Biochemist: The target is a bacterial methyltransferase, possibly just one domain of it: MSNDTATATTTQSTWVASGPAGAVGSIHRTGDGFAIRVGREADYHGAYPTLDVAKRAMHAALGPGADRPEFTEH

The starting binder is a nanobody, numbered sequentially along its chain: QVQLVESGGGLVQAGGSLRLACIASGRYFVLYDVAWFRQAPGKEREFVAAIEWDGLKTYYGESVKGRFTISRDNAKNTVYLQMNRLKPEDTAVYFCAARQPTSLSPRDESAYSFWGQGTQVTVSS

Here is the predicted structure of the unmutated complex.
Amino acid sequence: MSNDTATATTTQSTWVASGPAGAVGSIHRTGDGFAIRVGREADYHGAYPTLDVAKRAMHAALGPGADRPEFTEH
Amino acid sequence: QVQLVESGGGLVQAGGSLRLACIASGRYFVLYDVAWFRQAPGKEREFVAAIEWDGLKTYYGESVKGRFTISRDNAKNTVYLQMNRLKPEDTAVYFCAARQPTSLSPRDESAYSFWGQGTQVTVSS
């Protein structure tokens, strides 16, 4: 059975993580979950099961003591 | 890219203990799931234990459950395997392996993209 593709295609799923000095990475929804890119890395990492888990992974990658980034959907 | 080096292998009498370390280099090791596999001569490689990137979930092969403990120290980029009450059948080369988080089983060796060269563990009777 086909789903209503108009609803599915309107969801674009990129979140930019921002720290005090600007962007520190991004999260992209993929077919298997959420992938992250930290800093200026060329490649995305992983397939995290939820956006909240991907946000935790981004925060962890910034290192001990780093403030949690602000995430903005684009 | 992650590079992995195992250490801590050696010769031990049955009933003894060893602690293996999987020491990583490369950026963002904190984001990788890590597992230990082992291979005895003439046998297929078998799953030993795994720990997820955030340390919240661990997994053990049935033959080692209750005797082995996997842990991680992200400040040192290291995953440990504490092996207690060792038996001669634990004799093998032990490999650590790392993967980006994925939906594949943590026991599935094909899910792991980065592998160390292995460290020999020999348990004498």

Structural biologist: All structures and binding outcomes here are computed rather than measured.

Biochemist: Give a verdict on V30M, Q100R and P101L together in the binder: tighter, looser, or the same binding?

Structural biologist: Much looser, by prediction. At the start, V30 in CDR1 rests against target A60. In CDR3, Q100 hydrogen-bonds to target H45 and the G46 backbone, while P101 makes a backbone hydrogen bond with target A47 and packs on Y48. The variant has no reliable pose, and no single substitution can be blamed. The starting design remains the baseline.

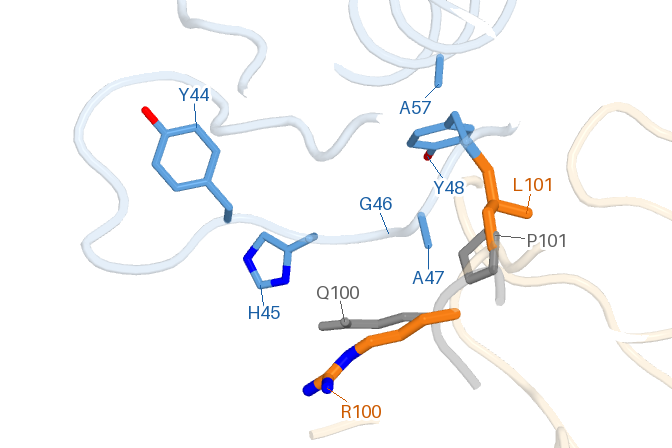
P101L and Q100R near target H45, G46, A47 and Y48, with old side chains gray, new ones orange and target residues blue. Only one of the repeated predictions is pictured each time, with dashes for its possible hydrogen bonds; the discussion ignores those that don't recur across predictions.

Biochemist: Does T102S reduce binding to the target?

Structural biologist: No, it is predicted to increase it. This CDR3 residue only grazes target A47, with or without threonine's methyl group, so the contacts don't explain the gain. S102 joins the baseline.

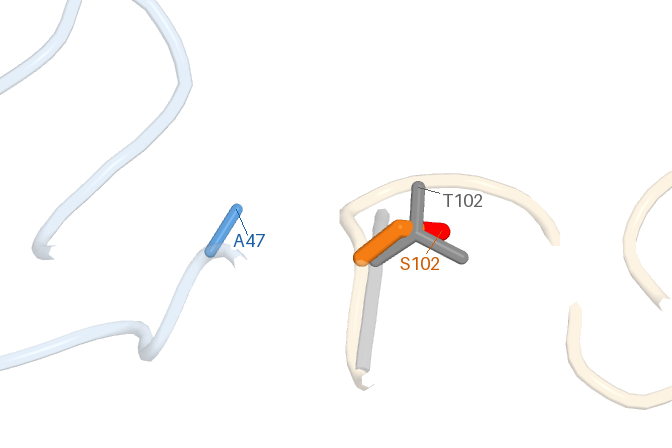
T102S beside target A47.

Biochemist: How would you characterise the impact of R27Y, Q100R and P101L on the bound state?

Structural biologist: The modelled bound state is greatly stabilised. In CDR1, R27 gives up a salt bridge to target E41, and Y27 finds no lasting contact. R100 takes over that salt bridge, losing glutamine's hydrogen bonds but still lying against target H45. L101 keeps the backbone bond to target A47 and packs on both A47 and Y48. Meanwhile, binder L31 loses touch with target I36 and H45.

Pairing the acidic E41 from CDR3 and enlarging the nonpolar contact at 101 may both help, though the credit can't be divided. All three substitutions enter the baseline.

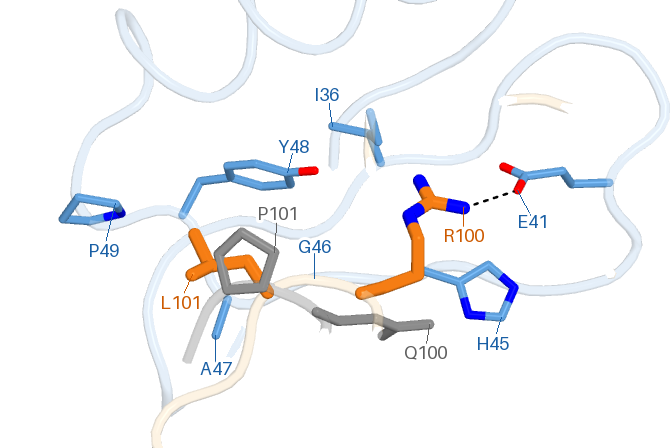
Q100R and P101L with target E41, H45, A47 and Y48.

Biochemist: Say whether Y28L raises binding.

Structural biologist: It doesn't; predicted binding drops sharply. Y28 in CDR1 lies against target V38, E41 and A61, and with leucine no convincing pose emerges. The smaller side chain may cover that patch less well in this loop as it stands. The baseline keeps Y28.

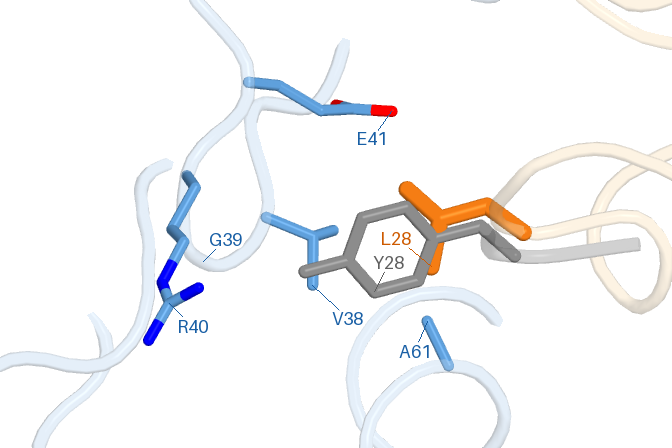
Y28L near target V38, E41 and A61.

Biochemist: If you tried L31V, R100K and L101Q, what outcome would you anticipate?

Structural biologist: A steep predicted decline, with no dependable pose. Valine shortens the CDR1 side chain that meets target A57 and A61. Lysine keeps the charge facing target E41 but lacks arginine's broad guanidinium group, and glutamine brings polarity to the contact with target A47 and Y48. Any of these could be costly, and none is kept.

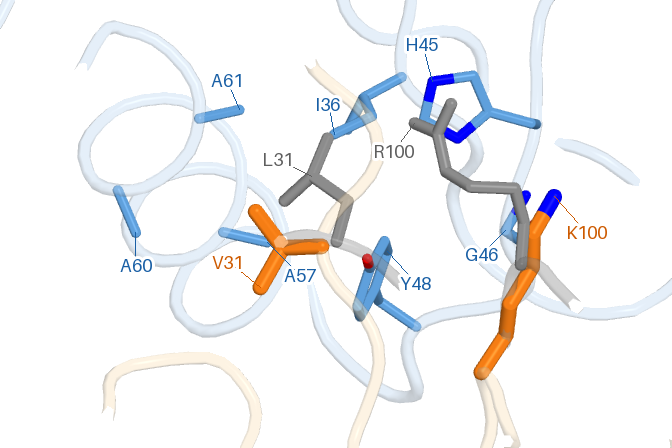
L31V and R100K with target H45, A57 and A61.

Biochemist: What is the verdict on L31Q, R100W and S102G: tighter, looser, or the same?

Structural biologist: Far looser in the model, which cannot place the binder with confidence. Glutamine puts a polar group where L31 meets two target alanines, tryptophan cannot form the salt bridge to target E41, and glycine may make CDR3 floppier. Their effects can't be separated, and the baseline stands.

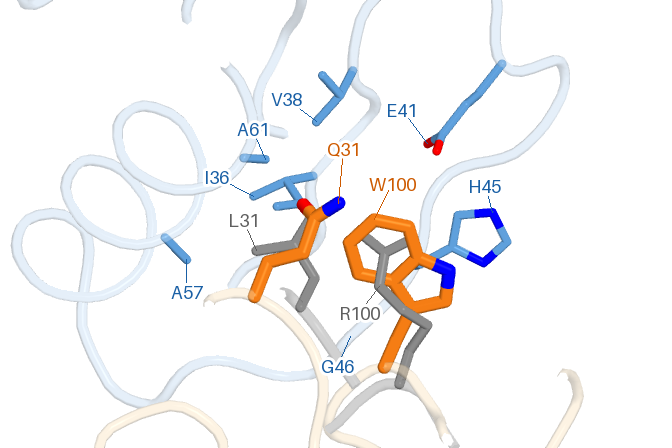
R100W and L31Q near target E41, H45, A57 and A61.

Biochemist: Does V30M alone reduce binding?

Structural biologist: Yes, the predicted loss is large. Valine's contact with target A60 gives way to an uncertain pose. Both side chains are hydrophobic, so I suspect methionine's longer, more flexible shape is a poor match in this particular background. V30 stays.

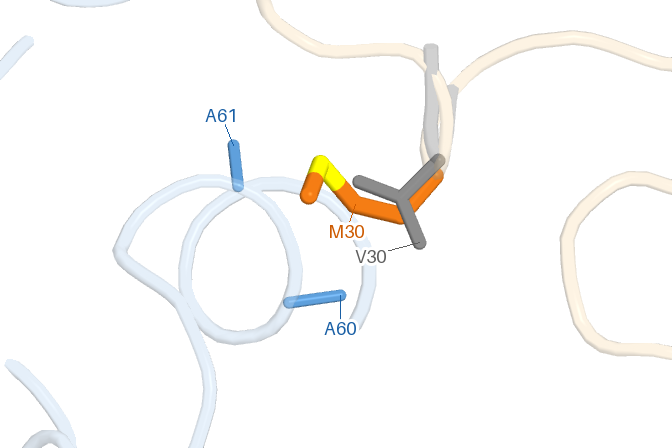
V30M beside target A60 and A61.

Biochemist: How does V30A affect the bound state?

Structural biologist: It is strongly destabilised in the prediction, and no clear pose remains. Alanine may be too short to reach target A60 as valine does. With both a larger and a smaller residue faring badly, this baseline seems sensitive to the fit at 30, and it keeps valine.

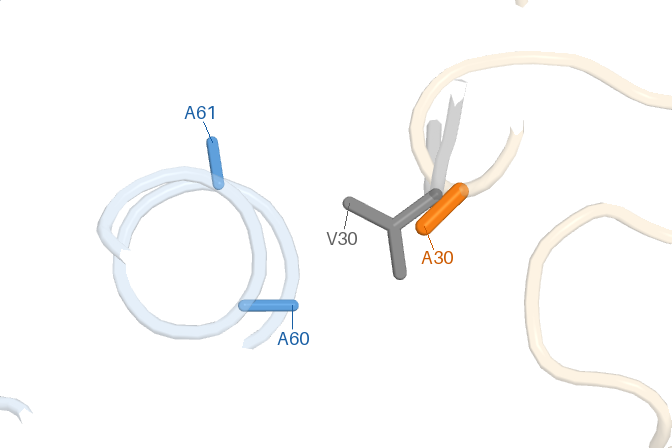
V30A laid onto the earlier design's pose, near target A60 and A61.

Biochemist: Say whether Y28F, L31V and R100K together raise binding.

Structural biologist: They don't; computed binding is much lower. Each is conservative: position 28 loses a hydroxyl near target V38, E41 and A61, position 31 shrinks beside target A57 and A61, and position 100 stays positive. Yet the pose becomes unreliable, so preserving chemical class is apparently not enough. The baseline is unchanged.

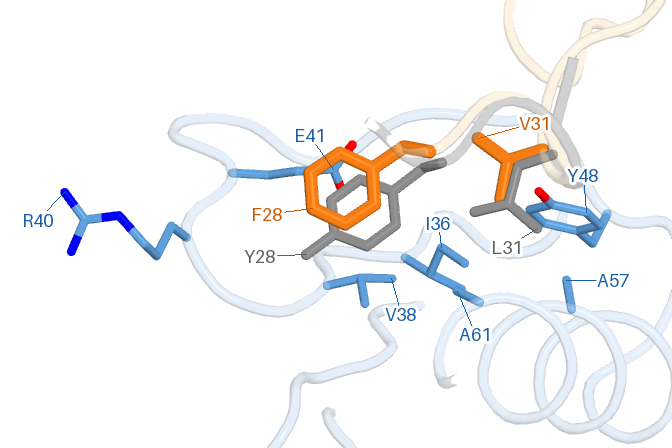
Y28F and L31V laid onto the earlier design's pose, with target V38, E41, A57 and A61.

Biochemist: What would you anticipate from R100L?

Structural biologist: A large decline in predicted binding, without a credible pose. Leucine could in principle pack against target H45, but it has no charge to offer E41. That suggests packing alone is insufficient here, and R100 stays.

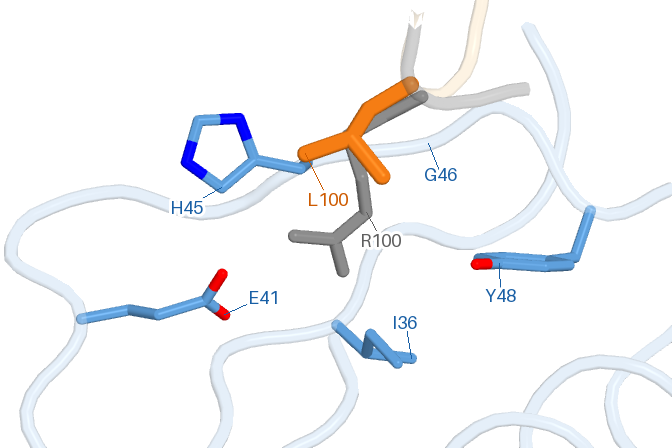
R100L laid onto the earlier design's pose, near target E41 and H45.

Biochemist: Give a verdict on W53F: tighter, looser, or the same?

Structural biologist: Much looser, the prediction says. W53 in CDR2 spreads across target Y48 and the helix residues R56 and A57. Phenylalanine is still aromatic but yields no settled pose, probably because one ring cannot span what the larger indole does. The baseline retains tryptophan.

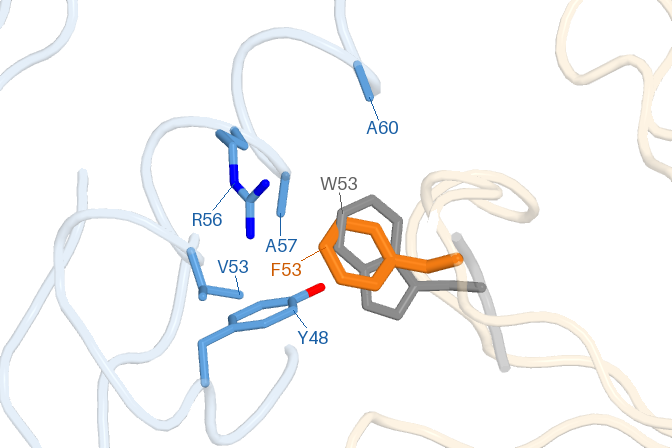
W53F with target Y48, R56 and A57.

Biochemist: Does going back to glutamine with R100Q reduce binding?

Structural biologist: Yes, heavily in the model, and the pose is no longer trustworthy. Glutamine hydrogen-bonded to target H45 and G46 in the starting design, but there binder R27 paired with target E41. With tyrosine at 27, the reversion leaves neither arginine, which plausibly explains the loss. R100 is retained.

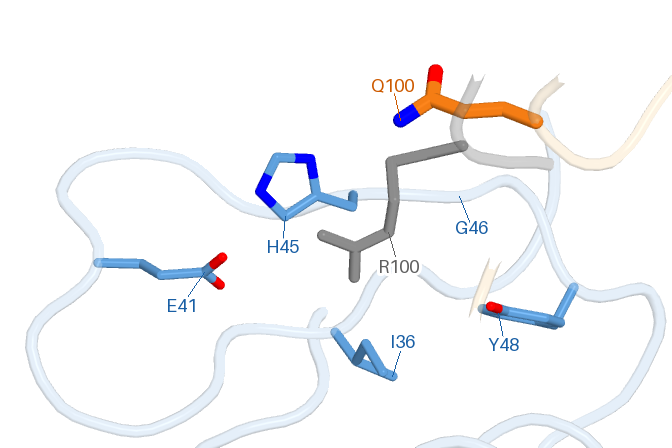
R100Q near target E41, H45 and G46.

Biochemist: What do Y28N, R100K and L101M do to the bound state?

Structural biologist: They are predicted to destabilise it severely. Asparagine offers little surface to target V38 and A61, lysine alters the partner for target E41, and methionine reshapes the contact with target A47 and Y48. There is no firm pose to show which matters. R100K recurs in poor designs, but always with other substitutions. The baseline holds.

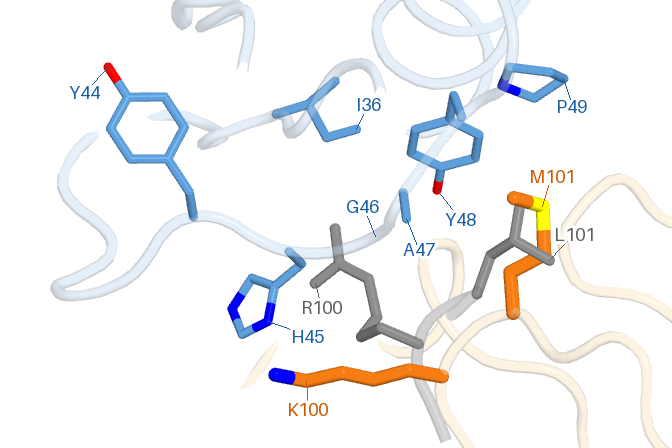
L101M and R100K with target H45, A47 and Y48.

Biochemist: Say whether Y28F, L31M and S103A raise binding.

Structural biologist: They don't; expected binding falls a long way, and the pose is unresolved. The first two alter CDR1's fit against target V38, E41, A57 and A61. The third removes a CDR3 hydroxyl from a residue that just brushes target D32 and A47. The cause can't be singled out, and all three are dropped.

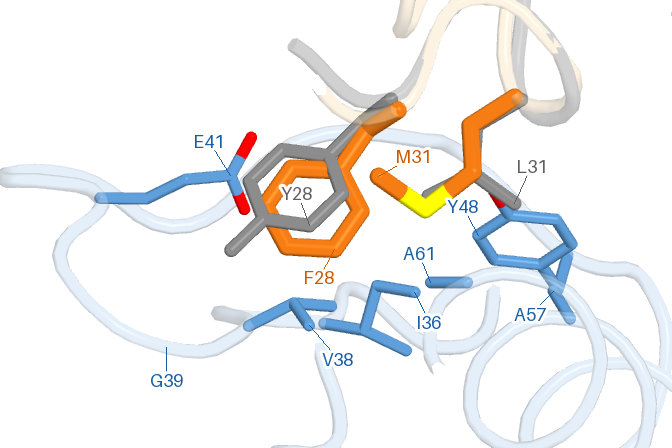
L31M and Y28F laid onto the earlier design's pose, near target V38, E41, A57 and A61.

Biochemist: If you tried Y28L, R100L and S103G, what would you anticipate?

Structural biologist: A major decline in computed binding, with no secure pose. Y28L changes the packing on target V38 and A61, R100L removes the salt bridge to target E41, and each was damaging alone. Glycine, replacing a light touch on target D32 and A47, does not rescue them. The baseline stays.

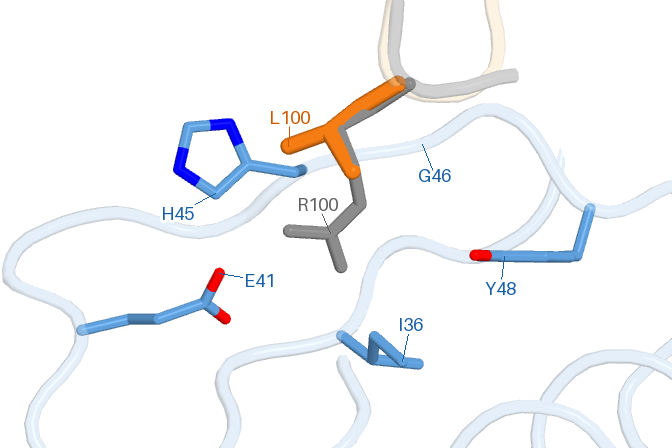
R100L laid onto the earlier design's pose, with target E41, H45 and Y48.

Biochemist: And the verdict on Y28L, V30M and Y112W: tighter, looser, or the same?

Structural biologist: Tighter, by prediction. L28 packs on target V38, E41 and A61 as tyrosine did, while M30 extends valine's contact with target A60 to include A61. Position 112 in CDR3 makes no persistent target contact before or after.

Y28L and V30M were each very harmful alone. Since both residues now touch A61, a smaller one at 28 may complement a longer one at 30, or W112 may act indirectly. The contacts don't settle it. This becomes the baseline.

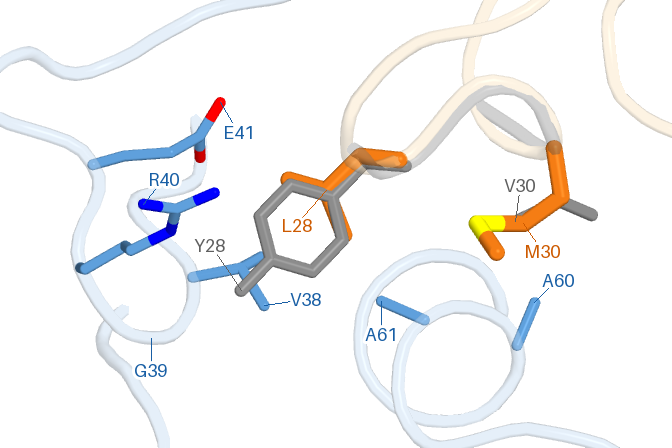
Y28L and V30M with target V38, E41, A60 and A61.

Biochemist: Do Y27R, M30V and W53F reduce binding?

Structural biologist: Yes, greatly, according to the prediction, and no well-defined pose survives. Y27 in this baseline packs against target R40, where another arginine might be repelled. M30V restores the pairing of L28 with V30 that fared badly before, and W53F shrinks the ring on target Y48, R56 and A57. The blame can't be apportioned, and none is kept.

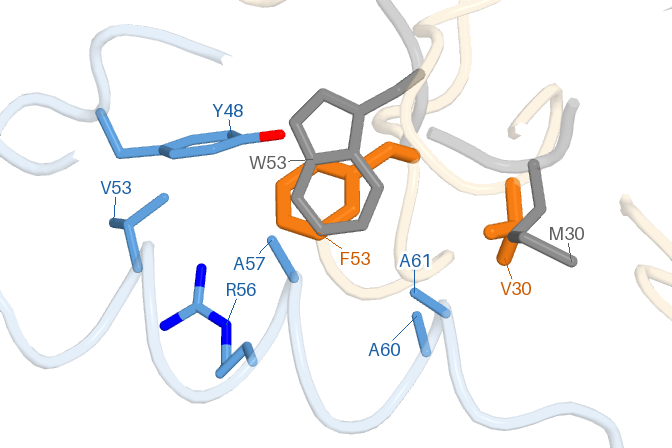
W53F and M30V near target Y48, R56, A57, A60 and A61.

Biochemist: Which design is best overall?

Structural biologist: The one carrying R27Y, Y28L, V30M, Q100R, P101L, T102S and Y112W, with a confidently modelled interface and far better predicted binding than the start: QVQLVESGGGLVQAGGSLRLACIASGYLFMLYDVAWFRQAPGKEREFVAAIEWDGLKTYYGESVKGRFTISRDNAKNTVYLQMNRLKPEDTAVYFCAARRLSSLSPRDESAWSFWGQGTQVTVSS

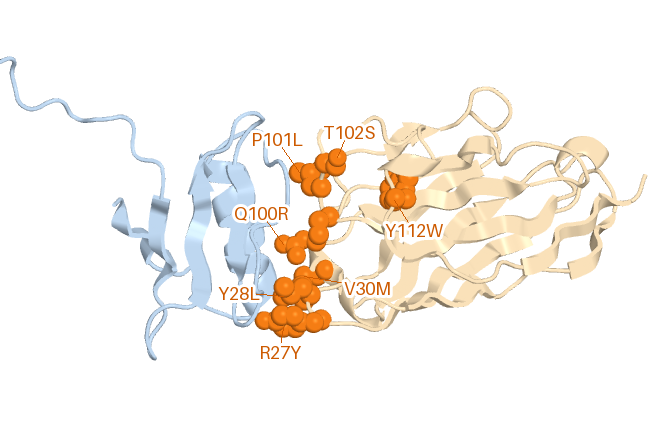
The whole final complex, target pale blue and binder pale orange, with side chains that differ from the start as orange spheres.

Biochemist: So what does this target want from a binder?

Structural biologist: The predictions favor hydrophobic CDR1 side chains, L28, M30 and L31, over the patch formed by target V38, A57, A60 and A61, with Y27 against target R40. In CDR2 they favor the broad ring of W53 across target Y48, R56 and A57, beside an acidic D54 that pairs with R56, though D54 is never varied. In CDR3 they favor arginine at 100 to pair with target E41 and lie on H45. The best design adds nonpolar L101 against target A47 and Y48, and a hydrogen bond from S103 to target D32.

They argue against shrinking W53, losing the charge at 100, or trimming position 30 to alanine. Replacing L31 also looks risky, though it is only changed in combinations. Finally, they favor judging positions 28 and 30 together, since substitutions that hurt singly can be part of an improvement.